# Reading an antibody interface on a YugN-like protein

The surface this antibody covers is a patch of strands and neighbouring loops on a YugN-like family protein from Paenibacillus. It mixes acidic and basic side chains with tyrosines and exposed backbone. Every structure and binding effect here is a computational prediction, not an experimental measurement.

Target sequence, possibly a single domain: MIFENTGLDGIKSDLAYLDESAEKVGFVRWQWEYYRATYDYKIEDNNSEYFLRINTRALEGKLERPDTVLAIEAVYMGRATFPHGLEYESPIPSQVLSQANQKLNELKKLLEA

Starting antibody Fv: VH: EVQLQQSGPELVKPGASVKMSCKASGYTSNSDYMHWVKQKPGQGLEWIGYILPSEGLIKYNEKFKGKATLTSDKSSSTAYMELSSLTSEDSAVYYCARQGETIYWGQGTLVTVSA VL: DIVMTQSPATLSVTPGDRVSLSCRASQSITNSLHWYRQKSHESPRLLIKYADTLVSGIPSRFSGSGSGSDFTLSINSVEPEDVGVYYCQNFSLAQSTFGSGTKLEIK

Here is the predicted structure of the unmutated complex.
């Protein structure tokens, strides 16, 4: 599921502030590349695990400096699959979606400050 | 540097399907988004959708759901778009665009739908 | 659906002129705005990303400004090579929309 109209897409932040803000909300930086970072928030519901994922991208250069500017480029959610993937075909339970939206709003408030 | 090579032009009949390719070469990452864009002759650009091969994430513009199908082959760094139930409204140049460190564009694939 | 409105549709200028191209979104898109130039018979080329960030290799006479719903591409001294159609794009991976374009011509 790709989230629309979150107000997060296109927000710019430096790496240090984004890491701090994401951590305060409960996101974990899952993986990064040369110029891209992914932030995950795990949500459990019954026998399933879901990940709320935020992709970000450096506007210039690579992810080395705390003042590197990133933009949020995608917000989406999938159901965890063995051994370590996501699938996007399963519907997201309303309880999981409600929690995801709450966390996205918390993060947005921090990044708009 | 990244280069995108698209498959050659297609002349097809109404009602048929066409599958075109976009092969990336040079320095590439499976974390790059592959976008597809339509441009009718003398007209503007229209976003079709994207595929993120590393995650299997696909997004379509609602106007192209059921018209376009996006797939990829990570081992060959090739993305594909299939257009179904072709009409004259589908006659256009179709670009692939790779969102990596910057946005790289293919040369376009011309599709002509003619009775 | 987000509509991107570009103006003017056509702009005829003399080399050395300063020009401004307008792009307006039907709702706030924060900084998710890219600018492209497409020359005749060529693929589009990215000029400005995320409203105001000049892409490496693009001449410094190009600049972008704006945030939210009103955006401007400026060329401070037009050169003959700048002819083409300029497109803005709402670049959101949830939804993406191009503007209708502004054709830049030399008199």
């Amino acid at each position: 599921m790709i989230f629309e109209n979150t107000g997060l897409d296109g927000i710019k932040s430096d790496l240090a502030y984004l890491d701090e803000s994401a951590e305060k909300v409960g996101f974990v930086r899952w993986q990064w590349e040369y110029y891209r970072a992914t932030y995950d928030y795990k949500i459990e519901d019954n026998n399933s695990e879901y990940f709320l994922r935020i992709n970000t991208r450096a506007l210039e250069g690579k992810l080395e400096r705390p003042d590197t500017v990133l933009a949020i480029e995608a917000v989406y959610m999938g159901r965890a699959t063995f051994p370590h993937g996501l699938e996007y075909e399963s519907p997201i339970p309303s309880q999981v979606l409600s929690q995801a939206n709450q966390k996205l709003n918390e993060l947005k408030k921090l990044l708009e400050a | 540097e990244v280069q995108l090579q698209q498959s050659g032009p297609e002349l097809v009949k109404p009602g048929a399907s066409v599958k075109m390719s976009c092969k990336a070469s040079g320095y590439t990452s499976n974390s790059d988004y592959m976008h597809w864009v339509k441009q009718k002759p003398g007209q503007g650009l229209e976003w079709i959708g994207y595929i993120l091969p590393s995650e299997g994430l696909i997004k379509y513009n609602e106007k192209f759901k059921g018209k376009a199908t996006l797939t990829s082959d990570k081992s060959s760094s090739t993305a594909y778009m299939e257009l179904s139930s072709l009409t004259s409204e589908d006659s256009a140049v179709y670009y692939c665009a790779r969102q990596g460190e910057t946005i790289y564009w293919g040369q376009g694939t011309l599709v002509t739908v003619s009775a | 659906d987000i509509v991107m409105t570009q103006s003017p549709a056509t702009l005829s200028v003399t080399p050395g002129d300063r020009v401004s191209l307008s792009c307006r979104a039907s709702q706030s898109i924060t900084n998710s705005l890219h600018w492209y130039r497409q020359k005749s018979h060529e693929s589009p080329r990215l000029l400005i990303k995320y409203a105001d960030t000049l892409v490496s290799g693009i001449p410094s006479r190009f600049s972008g400004s704006g945030s939210g719903s009103d955006f401007t591409l400026s060329i401070n001294s037009v050169e003959p090579e700048d002819v083409g159609v300029y497109y803005c794009q709402n670049f959101s991976l949830a939804q993406s929309t191009f503007g209708s374009g502004t054709k830049l011509e030399i008199k």

Numbering is sequential along each chain. Each trial is compared with the baseline, the best design up to that point.

## Trial 1

Heavy-chain S31->I changes a residue with a backbone hydrogen bond to target R36. Light-chain Y50->T removes a ring lying against target L59 and A71, while light-chain I29->L and L54->F alter residues that graze target D9 and E60, respectively. With these mutations, the target is predicted to find the antibody a much looser partner.

Light-chain T50 hydrogen-bonds to target K12 but gives up the ring's packing, and heavy-chain E55 loses its hydrogen bond to target Y76. The missing ring is a plausible cause, though nothing here isolates it. The baseline stays.

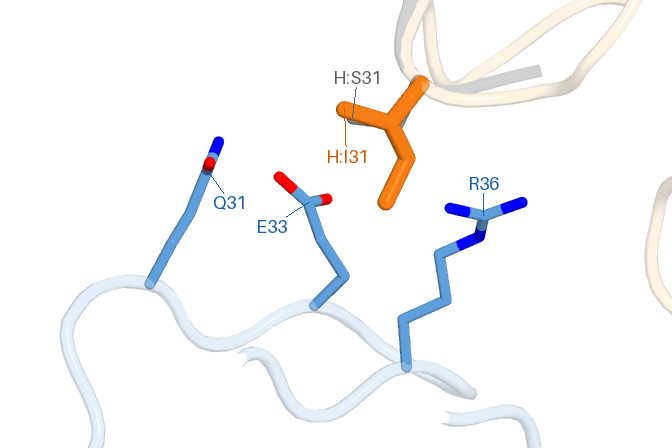
Heavy-chain S31->I near target Q31, E33 and R36, with the old side chain gray, the new one orange and target residues blue. These views use one predicted model apiece and draw its polar contacts as dashes; only those that persist from model to model count as bonds in the text.

## Trial 2

Light-chain Y50->R alone replaces that CDR-L2 ring, whose residue also makes a backbone hydrogen bond to target K12. The predicted effect on binding is strongly detrimental.

The model finds no reliable binding arrangement. Arginine probably suits this spot poorly, bringing positive charge toward target K12 and R57. The baseline is unchanged.

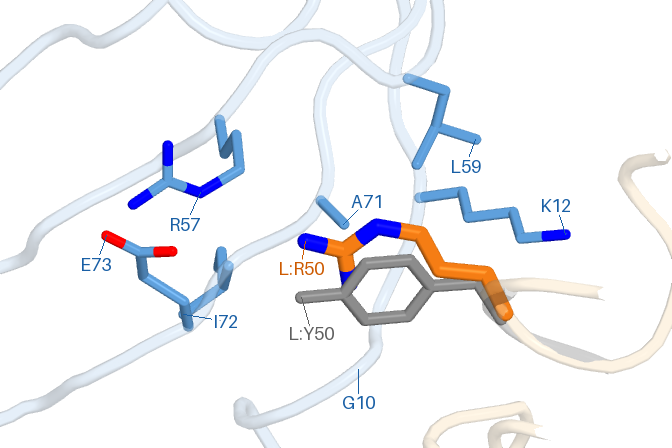
Light-chain Y50->R overlaid on the baseline pose, near target K12, R57, L59 and A71.

## Trial 3

Light-chain N31->R replaces a residue that hydrogen-bonds to the target G10 backbone and rests against K12. Light-chain S92->R replaces a hydrogen-bond partner of target D9. If both are made, the antibody is expected to bind far worse.

Light-chain R92 forms a salt bridge with target D9, but light-chain R31 loses the backbone bond and sits near the positive target K12. Those costs may outweigh the new bridge. Neither mutation is kept.

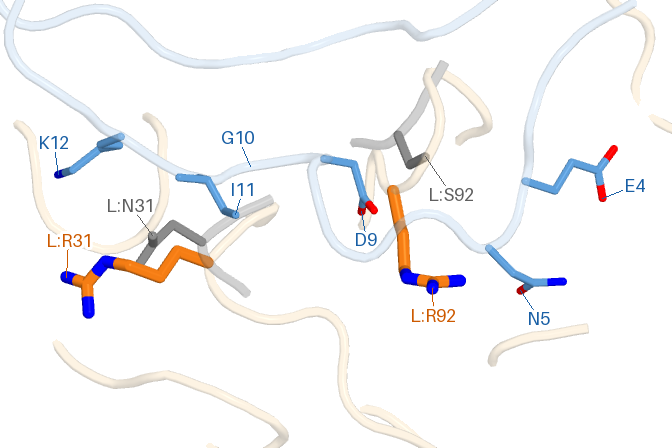
Light-chain N31->R and S92->R near target D9, G10 and K12.

## Trial 4

Light-chain S32 hydrogen-bonds to the target G10 backbone, and light-chain L93 leans on target E73 and A74. If you make S32->N and L93->K, predicted binding drops sharply.

The complex cannot be modelled with confidence. Asparagine may crowd the backbone contact, or lysine may fit badly despite the nearby acid. The baseline stands.

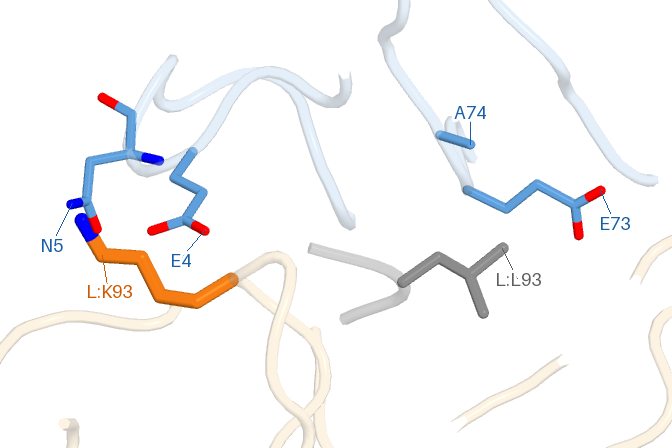
Light-chain L93->K overlaid on the baseline pose, near target E4, E73 and A74.

## Trial 5

Heavy-chain L52->Y enlarges a residue that brushes target R36, N55 and Y76, and heavy-chain G56->I adds bulk beside target Y88. Light-chain I29->Y sits near target D9, and light-chain N31->W removes the amide that bonds to the target G10 backbone. The target is expected to find this antibody a far looser partner.

No dependable pose emerges. Every replacement is larger, so crowding is plausible, but no single mutation can be blamed. All are dropped.

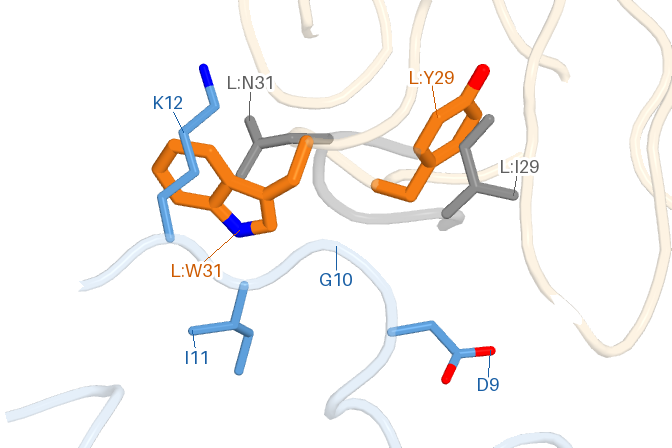
Light-chain N31->W and I29->Y near target D9, G10, I11 and K12.

## Trial 6

Heavy-chain S31->R revisits the backbone contact with target R36, and heavy-chain Q99->D replaces a CDR-H3 residue touching target R57 and hydrogen-bonding to E73. Light-chain K49->L changes a framework residue bonded to the target L59 backbone, and light-chain A94->H changes one resting on target E4. Their combined effect on predicted binding is favorable.

Heavy-chain D99 forms salt bridges with target R36 and R57, although it also lies near the acidic E73. Heavy-chain R31 keeps the backbone bond but approaches the like-charged target R53. Light-chain L49 still touches target L59, while light-chain H94 loses the E4 contact. An acid between arginines is an appealing explanation, but it is not tested alone. All four mutations enter the baseline.

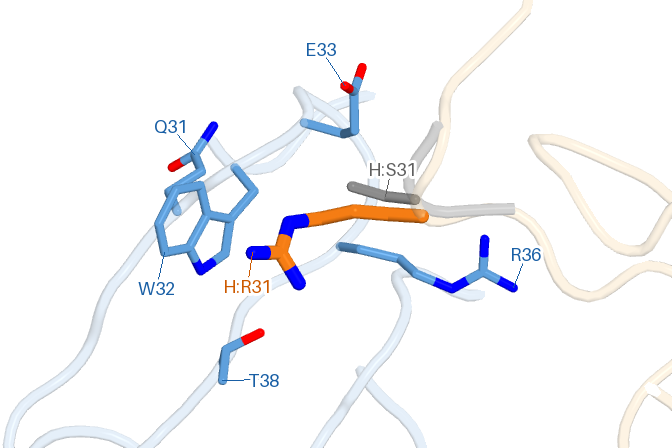
Heavy-chain S31->R near target W32, E33 and R36.

## Trial 7

Heavy-chain S29->G removes a hydroxyl bonded to target E33. Light-chain L93->I changes a residue that now has no persistent target contact. If these are made, the antibody is predicted to bind about equally well.

Heavy-chain G29 loses the bond, but heavy-chain R31 gains a backbone bond to target E33, and light-chain I93 settles against target A74. Gains and losses may cancel. The baseline is retained.

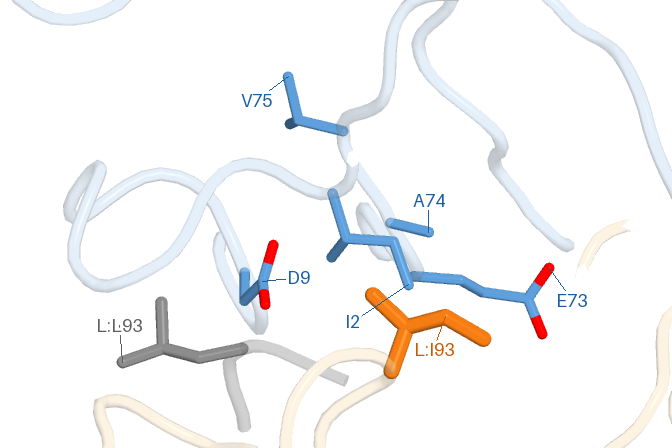
Light-chain L93->I near target E73 and A74, with the old binder overlaid on the new pose.

## Trial 8

Heavy-chain R31->P alters the residue whose backbone bonds to target R36, and heavy-chain D99->N neutralizes the acid bridging target R36 and R57. If you make both, computed binding goes down steeply.

The model cannot place the antibody reliably. Asparagine cannot form salt bridges, and proline restricts the CDR-H1 backbone, so either could be responsible. Both are discarded.

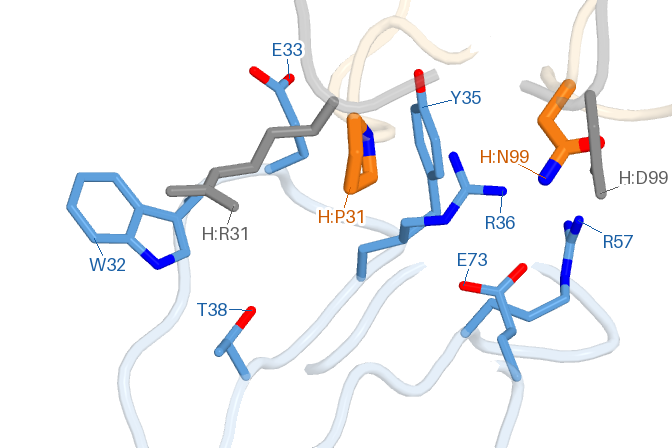
Heavy-chain R31->P and D99->N overlaid on the baseline pose, near target E33, R36 and R57.

## Trial 9

Heavy-chain E101 hydrogen-bonds to target Y34, lies against Y34 and Y35, and bonds through its backbone to R57. With heavy-chain E101->Q, the target is predicted to find the antibody a looser partner.

Glutamine bonds to the target backbone at A58 and G61 but leaves Y34. Farther away, the salt bridge from heavy-chain K59 to target E4 disappears. The carboxylate probably holds CDR-H3 in a better position, and the baseline keeps it.

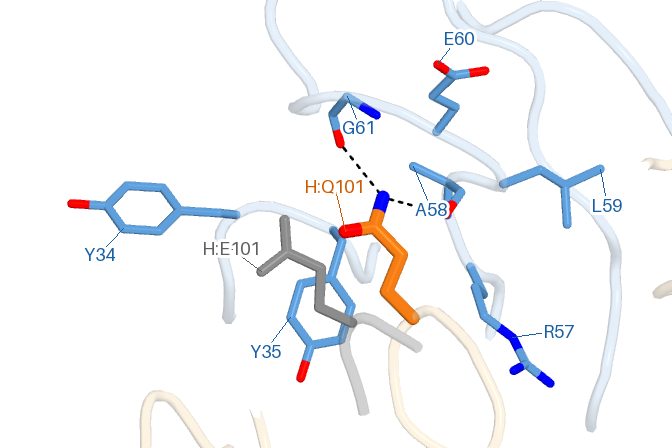
Heavy-chain E101->Q near target Y34, Y35, R57, A58 and G61.

## Trial 10

Light-chain L93->H changes only the CDR-L3 leucine that lacks a lasting target contact. The modelled effect on binding is favorable.

The histidine merely skims target D9, and heavy-chain E55 gains a backbone bond to target Y88. These contacts do not clearly explain the gain. Light-chain H93 joins the baseline.

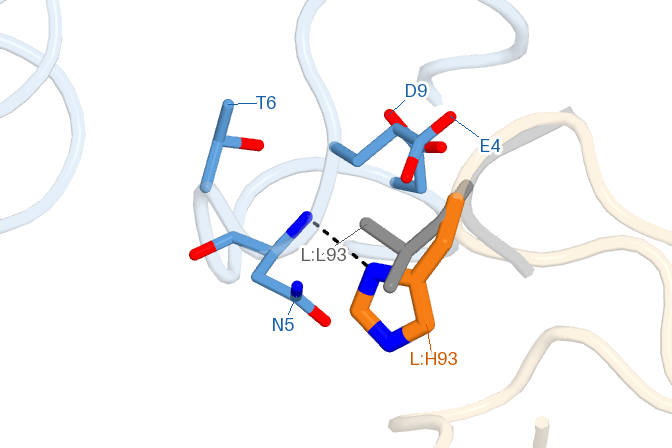
Light-chain L93->H near target E4, N5 and D9.

## Trial 11

Heavy-chain Y33 lies against target R36 and hydrogen-bonds to N55. If heavy-chain Y33->H is made, the antibody is predicted to bind much worse.

No credible complex is found. Histidine is shorter and probably cannot both cover the arginine and reach the asparagine. The tyrosine stays.

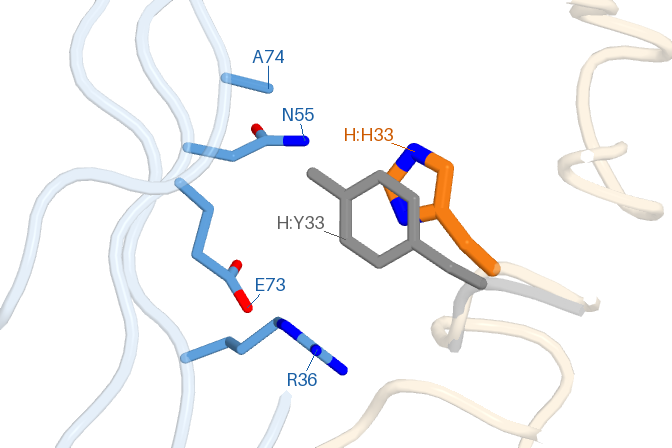
Heavy-chain Y33->H overlaid on the baseline pose, near target R36 and N55.

## Trial 12

Light-chain Y50 now spreads across target G10, R57, L59 and A71, with a backbone bond to K12. If you make light-chain Y50->L, predicted binding goes down.

Leucine retains only the target L59 contact, and light-chain N31 and S32 lose their bonds to the target G10 backbone. Together with the threonine and arginine results, this suggests that the broad ring fills the site and steadies neighbouring CDR-L1. The baseline keeps tyrosine.

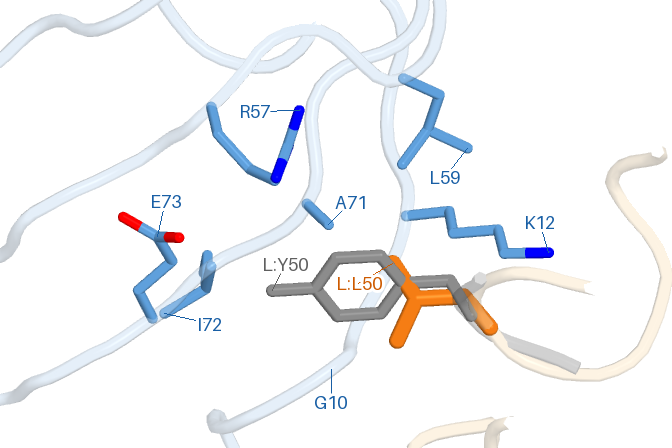
Light-chain Y50->L near target G10, K12, R57, L59 and A71.

## Trial 13

Heavy-chain R31->S and light-chain H94->A restore two starting residues. The arginine currently rests against target W30 and E33, and the histidine only brushes target I2 and D9. The target is expected to find this antibody a tighter partner.

Heavy-chain S31 recovers the backbone bond to target R36, light-chain A94 again meets target E4, and heavy-chain Y27 gains a hydrogen bond to target E33. Smaller residues may let the loops sit closer. Both reversions enter the baseline, suggesting that trial 6 owed its gain to heavy-chain D99, light-chain L49 or both.

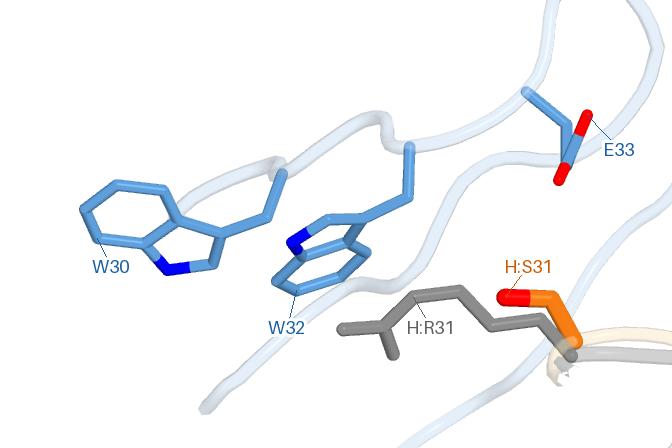
Heavy-chain R31->S near target W30, W32 and E33.

## Trial 14

Heavy-chain Y50->D replaces a CDR-H2 tyrosine that has only a glancing contact with target I2. The computed effect on binding is severely detrimental.

The model yields no trustworthy pose. So slight a contact cannot explain this, but the ring may support the antibody's own loops. The baseline is unchanged.

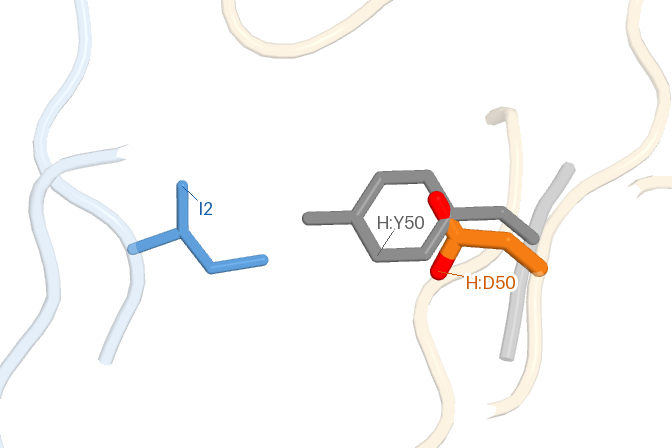
Heavy-chain Y50->D overlaid on the baseline pose, near target I2.

## Trial 15

Heavy-chain G56 just reaches target Y88. If heavy-chain G56->H is made, the antibody is expected to bind about as well as before.

Histidine likewise only grazes that tyrosine, so this position appears to have room for a side chain without benefiting from this one. Glycine remains in the baseline.

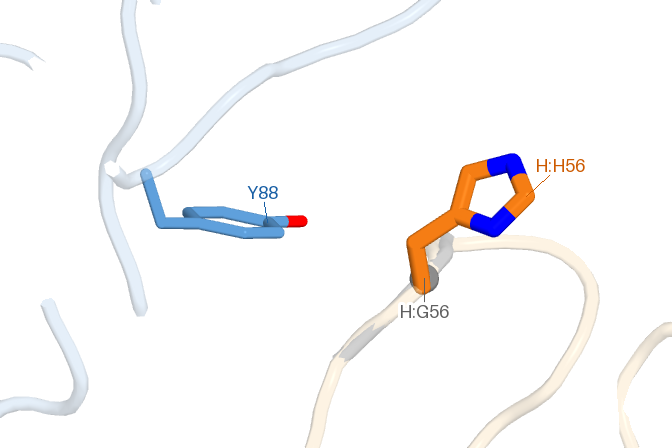
Heavy-chain G56->H beside target Y88.

## Trial 16

Heavy-chain I58 makes marginal contact with target I2. If you make heavy-chain I58->V, predicted binding falls sharply.

Valine has no stable target contact, the pose shifts, and CDR-H1 loses hydrogen bonds to target E33 and R36. Isoleucine may help shape the binding loops, though its own contacts do not account for so large an effect. The mutation is not kept.

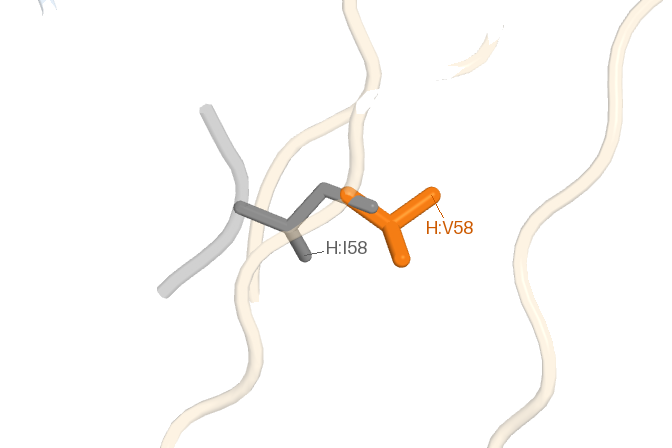
Heavy-chain I58->V, with the old binder overlaid on the new pose and no target residue close enough to draw.

## What this target wants from a binder

The best design comes from trial 13 and carries heavy-chain Q99->D, light-chain K49->L and light-chain L93->H. It is predicted to bind far better than the start, with a confidently modelled interface in which light-chain H93 now touches target E73 and A74 and bonds to the E73 backbone.

Final sequence: VH: EVQLQQSGPELVKPGASVKMSCKASGYTSNSDYMHWVKQKPGQGLEWIGYILPSEGLIKYNEKFKGKATLTSDKSSSTAYMELSSLTSEDSAVYYCARDGETIYWGQGTLVTVSA VL: DIVMTQSPATLSVTPGDRVSLSCRASQSITNSLHWYRQKSHESPRLLILYADTLVSGIPSRFSGSGSGSDFTLSINSVEPEDVGVYYCQNFSHAQSTFGSGTKLEIK

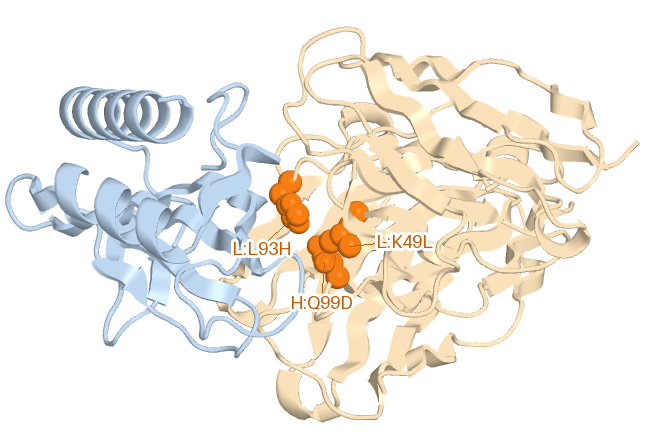
The final complex, with the target pale blue, the binder pale orange and side chains that differ from the start as orange spheres.

The predictions favor acids in CDR-H3, with heavy-chain D99 between target R36 and R57 and heavy-chain E101 beside target Y34. They favor tyrosine at heavy-chain 33, reaching target R36 and N55, and at light-chain 50, covering target L59 and A71. Histidine is preferred over leucine at light-chain 93. With less direct evidence, they favor small residues at heavy-chain 31 and light-chain 94, and compact polar ones at light-chain 31 and 32 along the target G10 backbone.

The same predictions argue against positive charge near target K12, neutralizing the CDR-H3 acids, and adding bulk at several positions at once. They also favor keeping heavy-chain Y50 and I58, which hardly meet the target yet prove costly to replace.